Student: The target here is a GLPGLI family protein, and the binder is a nanobody. Where do we start?
Target sequence: MLRGTLYYIFFSFVISTAFYSTVYGQTKLSIDDKLLQDSIYKSNKKKVLNFSMKEFDALFFEYFEKKNDASLIMTKPQFYNYTVQIATFSDRLAALYPEQKQVAEENKARWLSESYEDYLEYKASQKK
Starting binder: QVQLVESGGGSVQAGGSLRLSCAASGQTVTIFYYGWFRQAPGKEREGVAALSTTSGRTYYADSVKGRFTVSLDNAKNTVYLQMNSLKPEDTALYYCAATSPFLGQLLRSSEYAYWGQGTQVTVSA

Predicted complex (target, then binder):
């Protein structure tokens, strides 16, 4: 009786931890996704670090319009092409506004942490 | 630092129009984005429109697209929200907001640093 209860509690805890990760919709980036992000970064670094605000706004507004267009689902490479470039521009903003460097680093990390699976979950919730 | 003061709210019949103004003053920081937000009684504050001061690009919530237009008069430091074809569900307290360059989402209220006190819009059937 007592041993069975402790085993059930331990087993439930392990299951609950895995369930929490899935239920909250936060998906860790896979190694393959990180490699794709790195490839996109390397391909775009020079361009993005020289963006004007007009060039950045064009990218940023296009991303938001596509993300919220219910008739459109971006492919994984298309999705990361936006989020990695937006994240990279945070480095330029940190250089231009050093007093806001911490905010820029936090925003960069936030953009890089959003996975394609998180995007697909967001799109699924939009159809309701 | 910037101070934002909204005006132009009021009561109007459904199908009518209103133009809201947001005068920005005391600006000691560069403002890169303006946003309009609204909050109806018992509801969460929601984003309505956003405007980039550097590119002039605009974005609208689906519920107002085609009916509302945001614009900026740089000479007057004033942002406008032209609201046409108003519906009773547009009834809300409308806020102007502004932020400096680190915007993570266009219509997320937590991303905006400076806020006006709001102006009431009431649309009767």

How does the starting design sit?

Tutor: In the model it lies mostly against helices of the target, with all three binding loops taking part. Numbering runs straight along each chain. In the first loop, the binder's Phe32 rests on the target's Met53 and Tyr97, while Tyr33 hydrogen-bonds to the target's Asp57. Ser52, Thr54 and Ser55 in the second loop also hydrogen-bond to that aspartate. In the third loop, Leu106 sits among the target's Phe60, Phe61 and Phe64, and Glu111 forms a salt bridge with the target's Arg110. Poses and effects alike come from a structure prediction model's view of the interface; no experiment has confirmed any of them.

Student: The first mutant carries arginine 57 to methionine, in the second loop. Arg57 lies against the target's Asp57, Ala58 and Phe61. What happens?

Tutor: This mutant is expected to be a stronger binder, and it becomes the best design so far. Met57 touches the same three residues. Perhaps an uncharged, flexible side chain simply suits the greasy part of this patch better, even though arginine could pair with the aspartate.

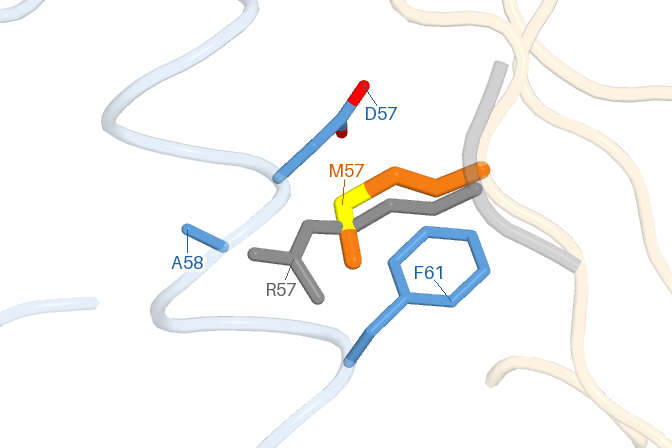
Arginine 57 to methionine, with the old side chain in gray, the new one in orange and the target's Asp57, Ala58 and Phe61 in blue. Each close-up shows one of several predicted models, with close polar atoms joined by dashes; some don't hold up in repeat predictions, and the text doesn't count them.

Student: Next come two edits together: alanine 50 to arginine and arginine 108 to tryptophan. Ala50 has no steady contact, and Arg108 sits near the target's Arg110, like charge facing like.

Tutor: Predicted affinity falls sharply, so the best design so far stays as it was. Trp108 does reach the target's Tyr122, but the pose shifts, and the binder's Lys65 loses its salt bridge with the target's Glu65. Arg50 still touches nothing. The lost contacts may matter, but the pair can't be separated.

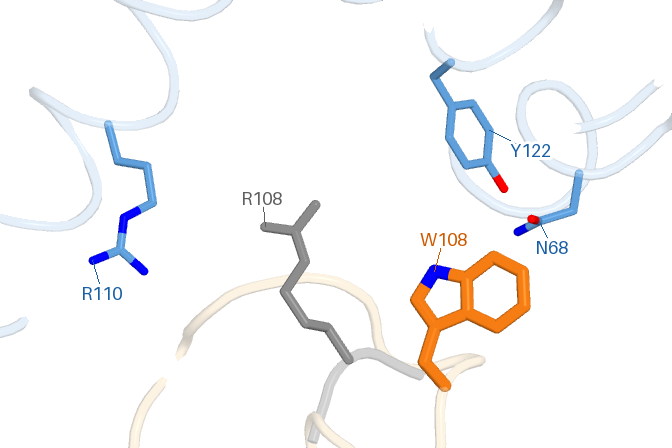
Arginine 108 to tryptophan, with the target's Asn68, Arg110 and Tyr122.

Student: Now tyrosine 33 to methionine with tyrosine 59 to valine. Tyr33 hydrogen-bonds to the target's Asp57 and rests on Phe60 and Phe61. Tyr59 covers Phe61, Phe64 and Glu65, and hydrogen-bonds to Asn68 and the backbone of Phe64.

Tutor: By the model, this mutant is much less likely to bind. It settles into no reliable pose, so there are no new contacts to read. Both edits remove a hydroxyl that can hydrogen-bond, which may be part of the cost.

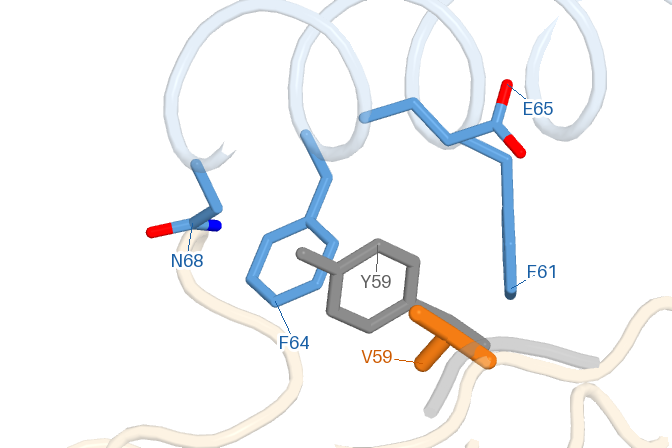
Tyrosine 59 to valine, with the target's Phe61, Phe64, Glu65 and Asn68.

Student: The next mutant pairs threonine 54 to serine with glycine 104 to leucine. Thr54 now touches only the target's Met53, and Gly104 comes just within reach of Phe64 and Trp111.

Tutor: Together they are expected to help, and this mutant becomes the best design so far. Ser54 keeps Met53. Leu104 lies against the target's Asn107, Arg110 and Trp111, and the binder's Pro101 gains Met53 and Tyr97, although Glu111 gives up its salt bridge. Leucine probably fills space that glycine, lacking a side chain, leaves open, but the edits aren't tested apart.

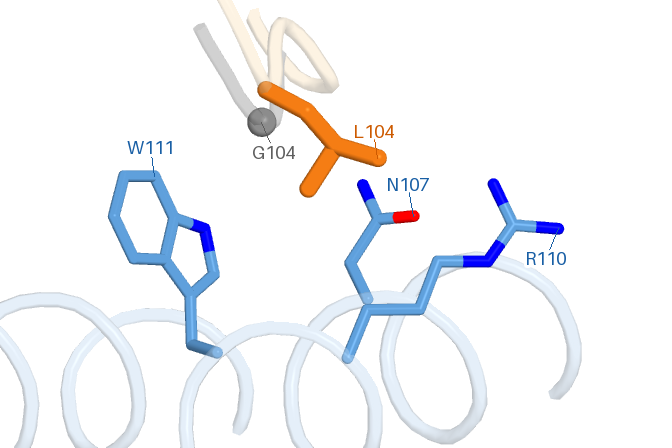
Glycine 104 to leucine, with the target's Asn107, Arg110 and Trp111.

Student: What about phenylalanine 32 to glycine plus serine 55 to glutamate? Phe32 covers the target's Met53 and Tyr97; Ser55 touches Lys54 and hydrogen-bonds to Asp57.

Tutor: It is expected to be a far weaker binder. Glu55 wins a salt bridge with the target's Lys54 but loses Asp57, and Gly32 touches nothing. One likely reason is that glycine offers no surface to replace the aromatic ring. The new salt bridge, at any rate, doesn't rescue the pair.

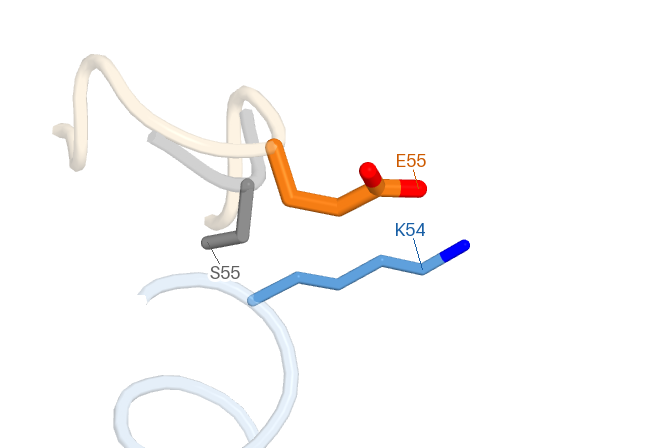
Serine 55 to glutamate, with the target's Lys54 and the old binder laid onto the new pose.

Student: Then a single edit, leucine 104 to glutamate. Leu104 rests on the target's Asn107, Arg110 and Trp111.

Tutor: Predicted affinity falls, though not as steeply. Glu104 still touches Arg110 and Trp111, but its negative charge comes close to the target's Glu114, a likely source of repulsion. The pose shifts too, and Pro101 loses Met53 and Tyr97.

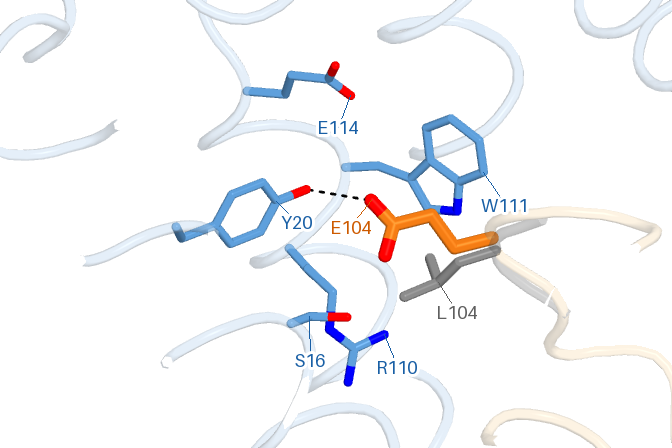
Leucine 104 to glutamate, with the target's Ser16, Tyr20, Arg110, Trp111 and Glu114 and the old binder laid onto the new pose.

Student: Another pair: phenylalanine 32 to leucine and proline 101 to isoleucine. Phe32 touches the target's Met53 and Tyr97, and Pro101 touches both of those and Leu93.

Tutor: This mutant is less likely to bind, by the model. Leu32 makes only slight contact with the target's Gln100, and Ile101 moves onto that same glutamine. New backbone hydrogen bonds from the binder's Ser100 and Phe102 to Gln100 don't make up for it. Leucine is smaller than phenylalanine and has no ring, which may explain the lost cover at 32, but which edit does the harm is unresolved.

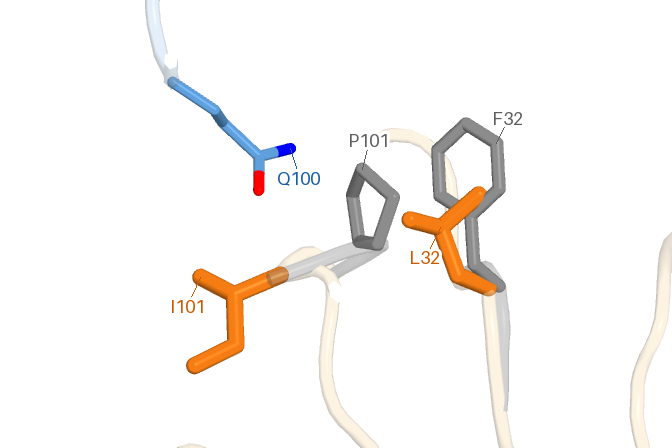
Phenylalanine 32 to leucine and proline 101 to isoleucine, with the target's Gln100 and the old binder laid onto the new pose.

Student: Suppose position 32 becomes tryptophan instead, alongside leucine 106 to arginine. Phe32 has the same contacts as before, and Leu106 sits among the target's Phe60, Phe61 and Phe64.

Tutor: The pair is expected to hurt badly, and the model finds no pose it trusts. A charged arginine is probably a poor match for three phenylalanines. Tryptophan's own effect stays hidden.

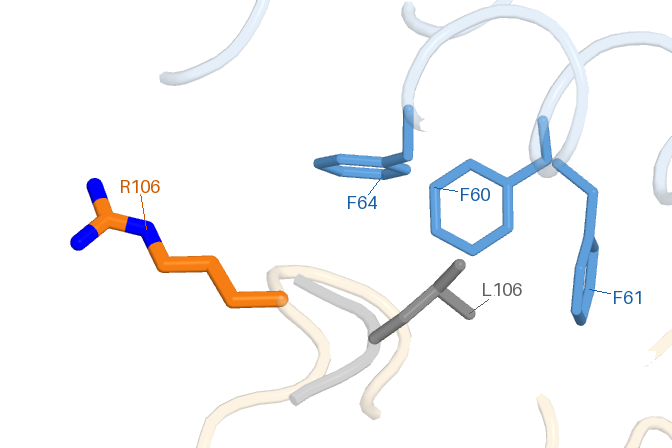
Leucine 106 to arginine, with the target's Phe60, Phe61 and Phe64 and the mutant laid onto the earlier design's pose.

Student: The second loop again: serine 52 to asparagine and tyrosine 59 to histidine. Ser52 hydrogen-bonds to the target's Asp57 and touches Phe61. Tyr59 covers Phe61, Phe64 and Glu65 and hydrogen-bonds to Asn68.

Tutor: Predicted affinity drops a long way, again without a dependable pose. Histidine is smaller and more polar than tyrosine, so it may cover the phenylalanines less well, but the asparagine could be equally to blame.

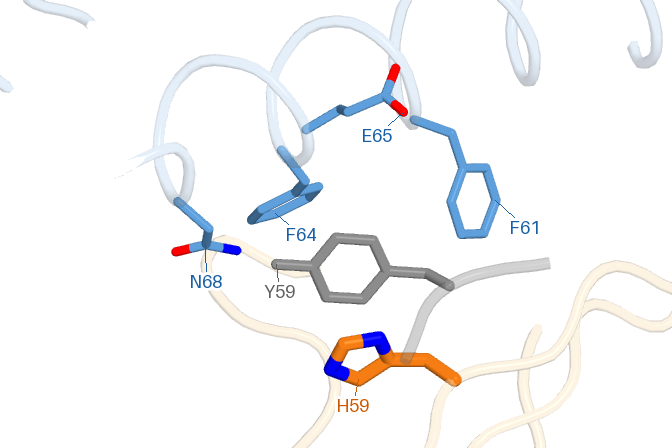
Tyrosine 59 to histidine, with the target's Phe61, Phe64, Glu65 and Asn68.

Student: Now proline 101 to isoleucine returns, this time with leucine 103 to methionine. Pro101 touches the target's Met53, Leu93 and Tyr97; Leu103 touches Phe60.

Tutor: This one is expected to be a stronger binder and becomes the best design so far. The pose shifts: Ile101 meets the target's Asn107, while Met103 stays on Phe60. In the first loop, Val29 reaches Gln100, Thr30 reaches Tyr97 and Phe32 adds Leu93. That broader first-loop contact may be the reason. Isoleucine 101 came out worse beside leucine 32, so its own value remains unclear.

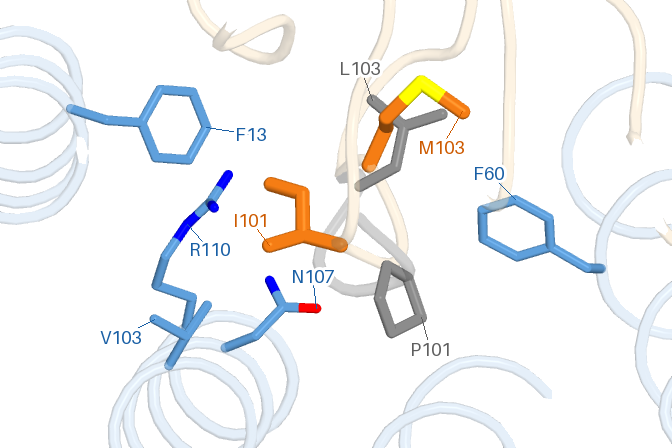
Proline 101 to isoleucine and leucine 103 to methionine, with the target's Phe13, Phe60, Val103, Asn107 and Arg110 and the old binder laid onto the new pose.

Student: Next, serine 110 to leucine alone. The binder's Ser110 has no steady contact.

Tutor: It is expected to hurt. Leu110 finds no steady partner either, while the binder's Arg108 ends up near the target's Arg110. That like-charge approach may contribute, but the contacts don't really account for the fall.

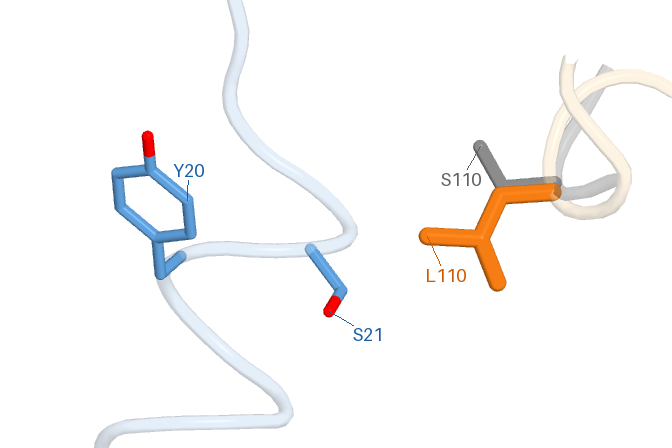
Serine 110 to leucine, with the target's Tyr20 and Ser21.

Student: And leucine 104 to tryptophan with glutamine 105 to aspartate? Leu104 rests on the target's Arg110, Trp111 and Glu114; Gln105 packs against Tyr122 and hydrogen-bonds to it.

Tutor: By the model, binding becomes much less likely. Trp104 keeps all three of its neighbors, but Asp105 leaves Tyr122 for the target's Phe64, a greasy partner that suits a charged group poorly. Phe102 also loses Phe60. The aspartate looks suspect, though tryptophan isn't cleared.

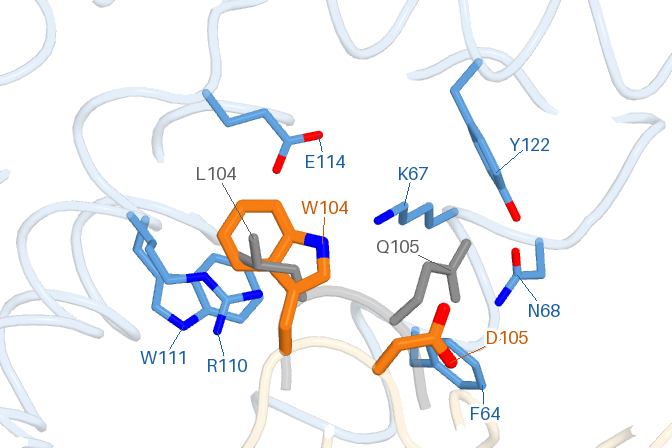
Leucine 104 to tryptophan and glutamine 105 to aspartate, with the target's Phe64, Lys67, Asn68, Arg110, Trp111, Glu114 and Tyr122.

Student: The following mutant has tyrosine 33 to leucine and serine 55 to tyrosine. Tyr33 hydrogen-bonds to the target's Asp57 and rests on Phe60 and Phe61; Ser55 hydrogen-bonds to Asp57 and touches Lys54.

Tutor: A much weaker binder is expected. Leu33 still covers both phenylalanines and Tyr55 still touches Lys54, yet both positions lose their hydrogen bond to Asp57. Ser54 picks one up, apparently not enough. Losing polar partners for that charged residue is the likeliest cost.

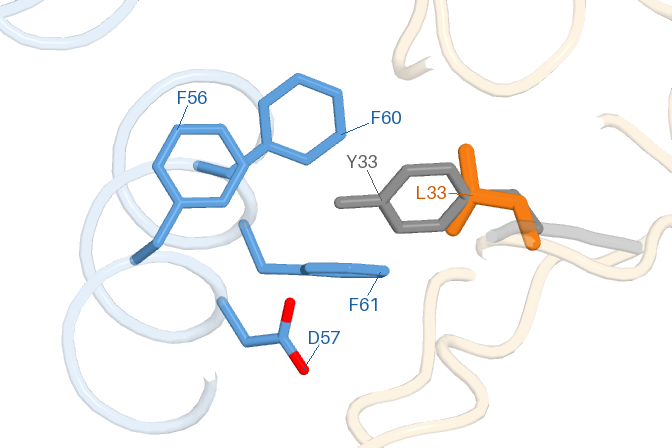
Tyrosine 33 to leucine, with the target's Phe56, Asp57, Phe60 and Phe61.

Student: How about leucine 106 to valine with arginine 108 to phenylalanine? Leu106 touches the target's Phe60, Phe61 and Phe64, and Arg108 has no steady contact.

Tutor: Predicted affinity falls heavily. Val106 keeps Phe61 and Phe64 but loses Phe60, as might be expected of a shorter side chain. Phe108 touches nothing steadily, and its share of the damage can't be told.

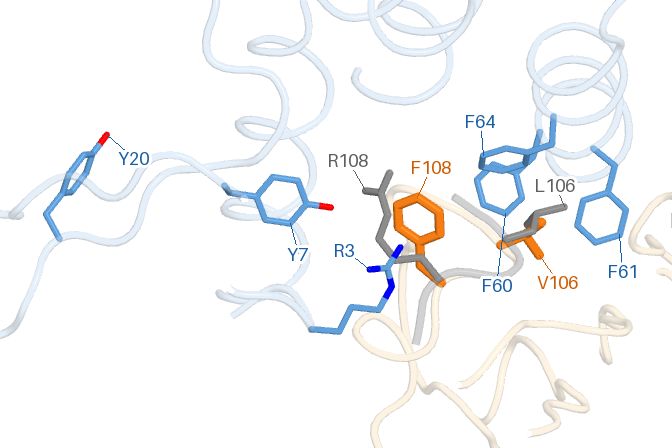
Leucine 106 to valine and arginine 108 to phenylalanine, with the target's Arg3, Tyr7, Tyr20, Phe60, Phe61 and Phe64.

Student: A single edit next: phenylalanine 102 to asparagine. Phe102 packs among the target's Phe56, Phe60, Phe89 and Leu93, and its backbone hydrogen-bonds to Asn107 and Trp111.

Tutor: This edit alone is expected to hurt severely. Asn102 keeps only the backbone hydrogen bond to Asn107. A small polar side chain probably can't replace an aromatic ring in such greasy surroundings.

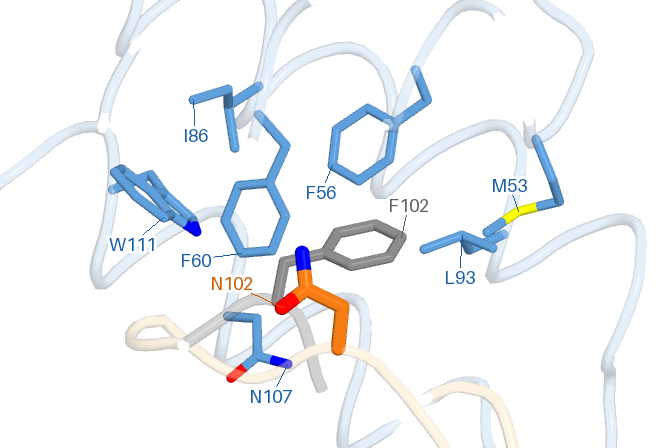
Phenylalanine 102 to asparagine, with the target's Met53, Phe56, Phe60, Ile86, Leu93, Asn107 and Trp111.

Student: And tyrosine 59 to proline with tyrosine 112 to valine? Tyr59 touches the target's Phe61, Glu65 and Asn68, with a hydrogen bond to Asn68. The binder's Tyr112 has no steady contact.

Tutor: The mutant is expected to bind far more weakly. Pro59 holds on to Phe61 only, the pose shifts, and Val112 makes no steady contact. Proline has neither tyrosine's ring nor its hydroxyl, a plausible reason, though the change at 112 is not ruled out.

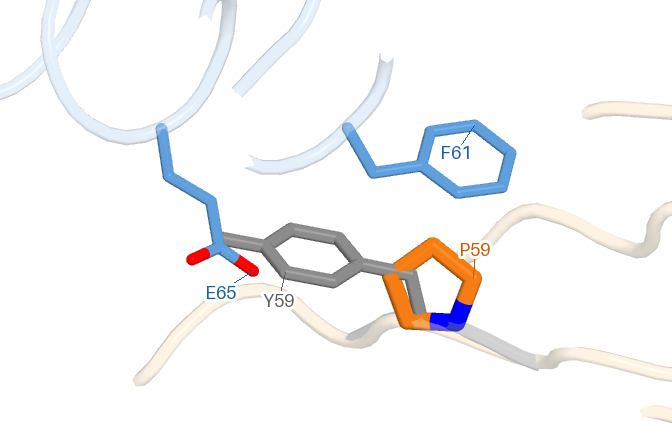
Tyrosine 59 to proline, with the target's Phe61 and Glu65 and the old binder laid onto the new pose.

Student: So which design comes out on top?

Tutor: The mutant that brought in isoleucine 101 and methionine 103, which also carries methionine 57, serine 54 and leucine 104. It is expected to be a much stronger binder than the starting design, and its pose is predicted with confidence.
Final binder: QVQLVESGGGSVQAGGSLRLSCAASGQTVTIFYYGWFRQAPGKEREGVAALSTSSGMTYYADSVKGRFTVSLDNAKNTVYLQMNSLKPEDTALYYCAATSIFMLQLLRSSEYAYWGQGTQVTVSA

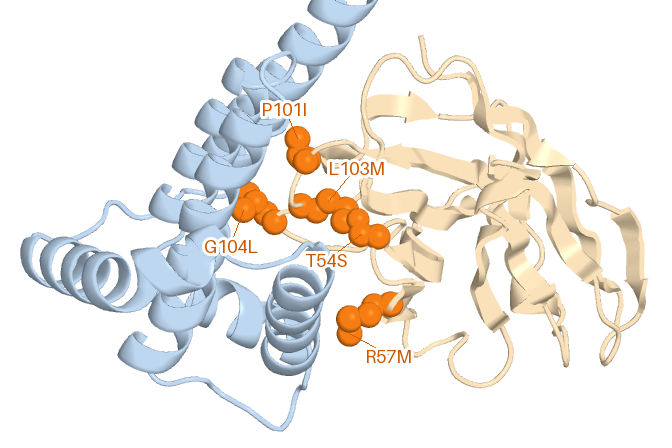
The whole final complex, with the target in pale blue, the binder in pale orange and the side chains that differ from the start as orange spheres.

Student: What does this target want from a binder?

Tutor: The predictions favor greasy side chains over its phenylalanine-rich helices, with polar groups placed to meet Asp57. On the binder, Phe102 has the clearest case for an aromatic, since asparagine alone costs so much. Phe32 and Tyr59 look similar: every replacement tried loses, though always beside another edit. Leu106 seems to need its full greasy bulk, as arginine and valine both come in losing pairs. Tyr33 and Ser55 appear to matter for their hydrogen bonds to Asp57, with the same caution about pairs.

At 57, methionine is favored over arginine. At 104, leucine is favored over glutamate, and probably over glycine; tryptophan is unsettled. Isoleucine 101 and methionine 103 are supported only as a pair. As for what to avoid, the predictions speak against an acid at 104, near the target's Glu114, and more tentatively against acids at 55 and 105. They also caution against adding grease where it finds no partner, as at 110.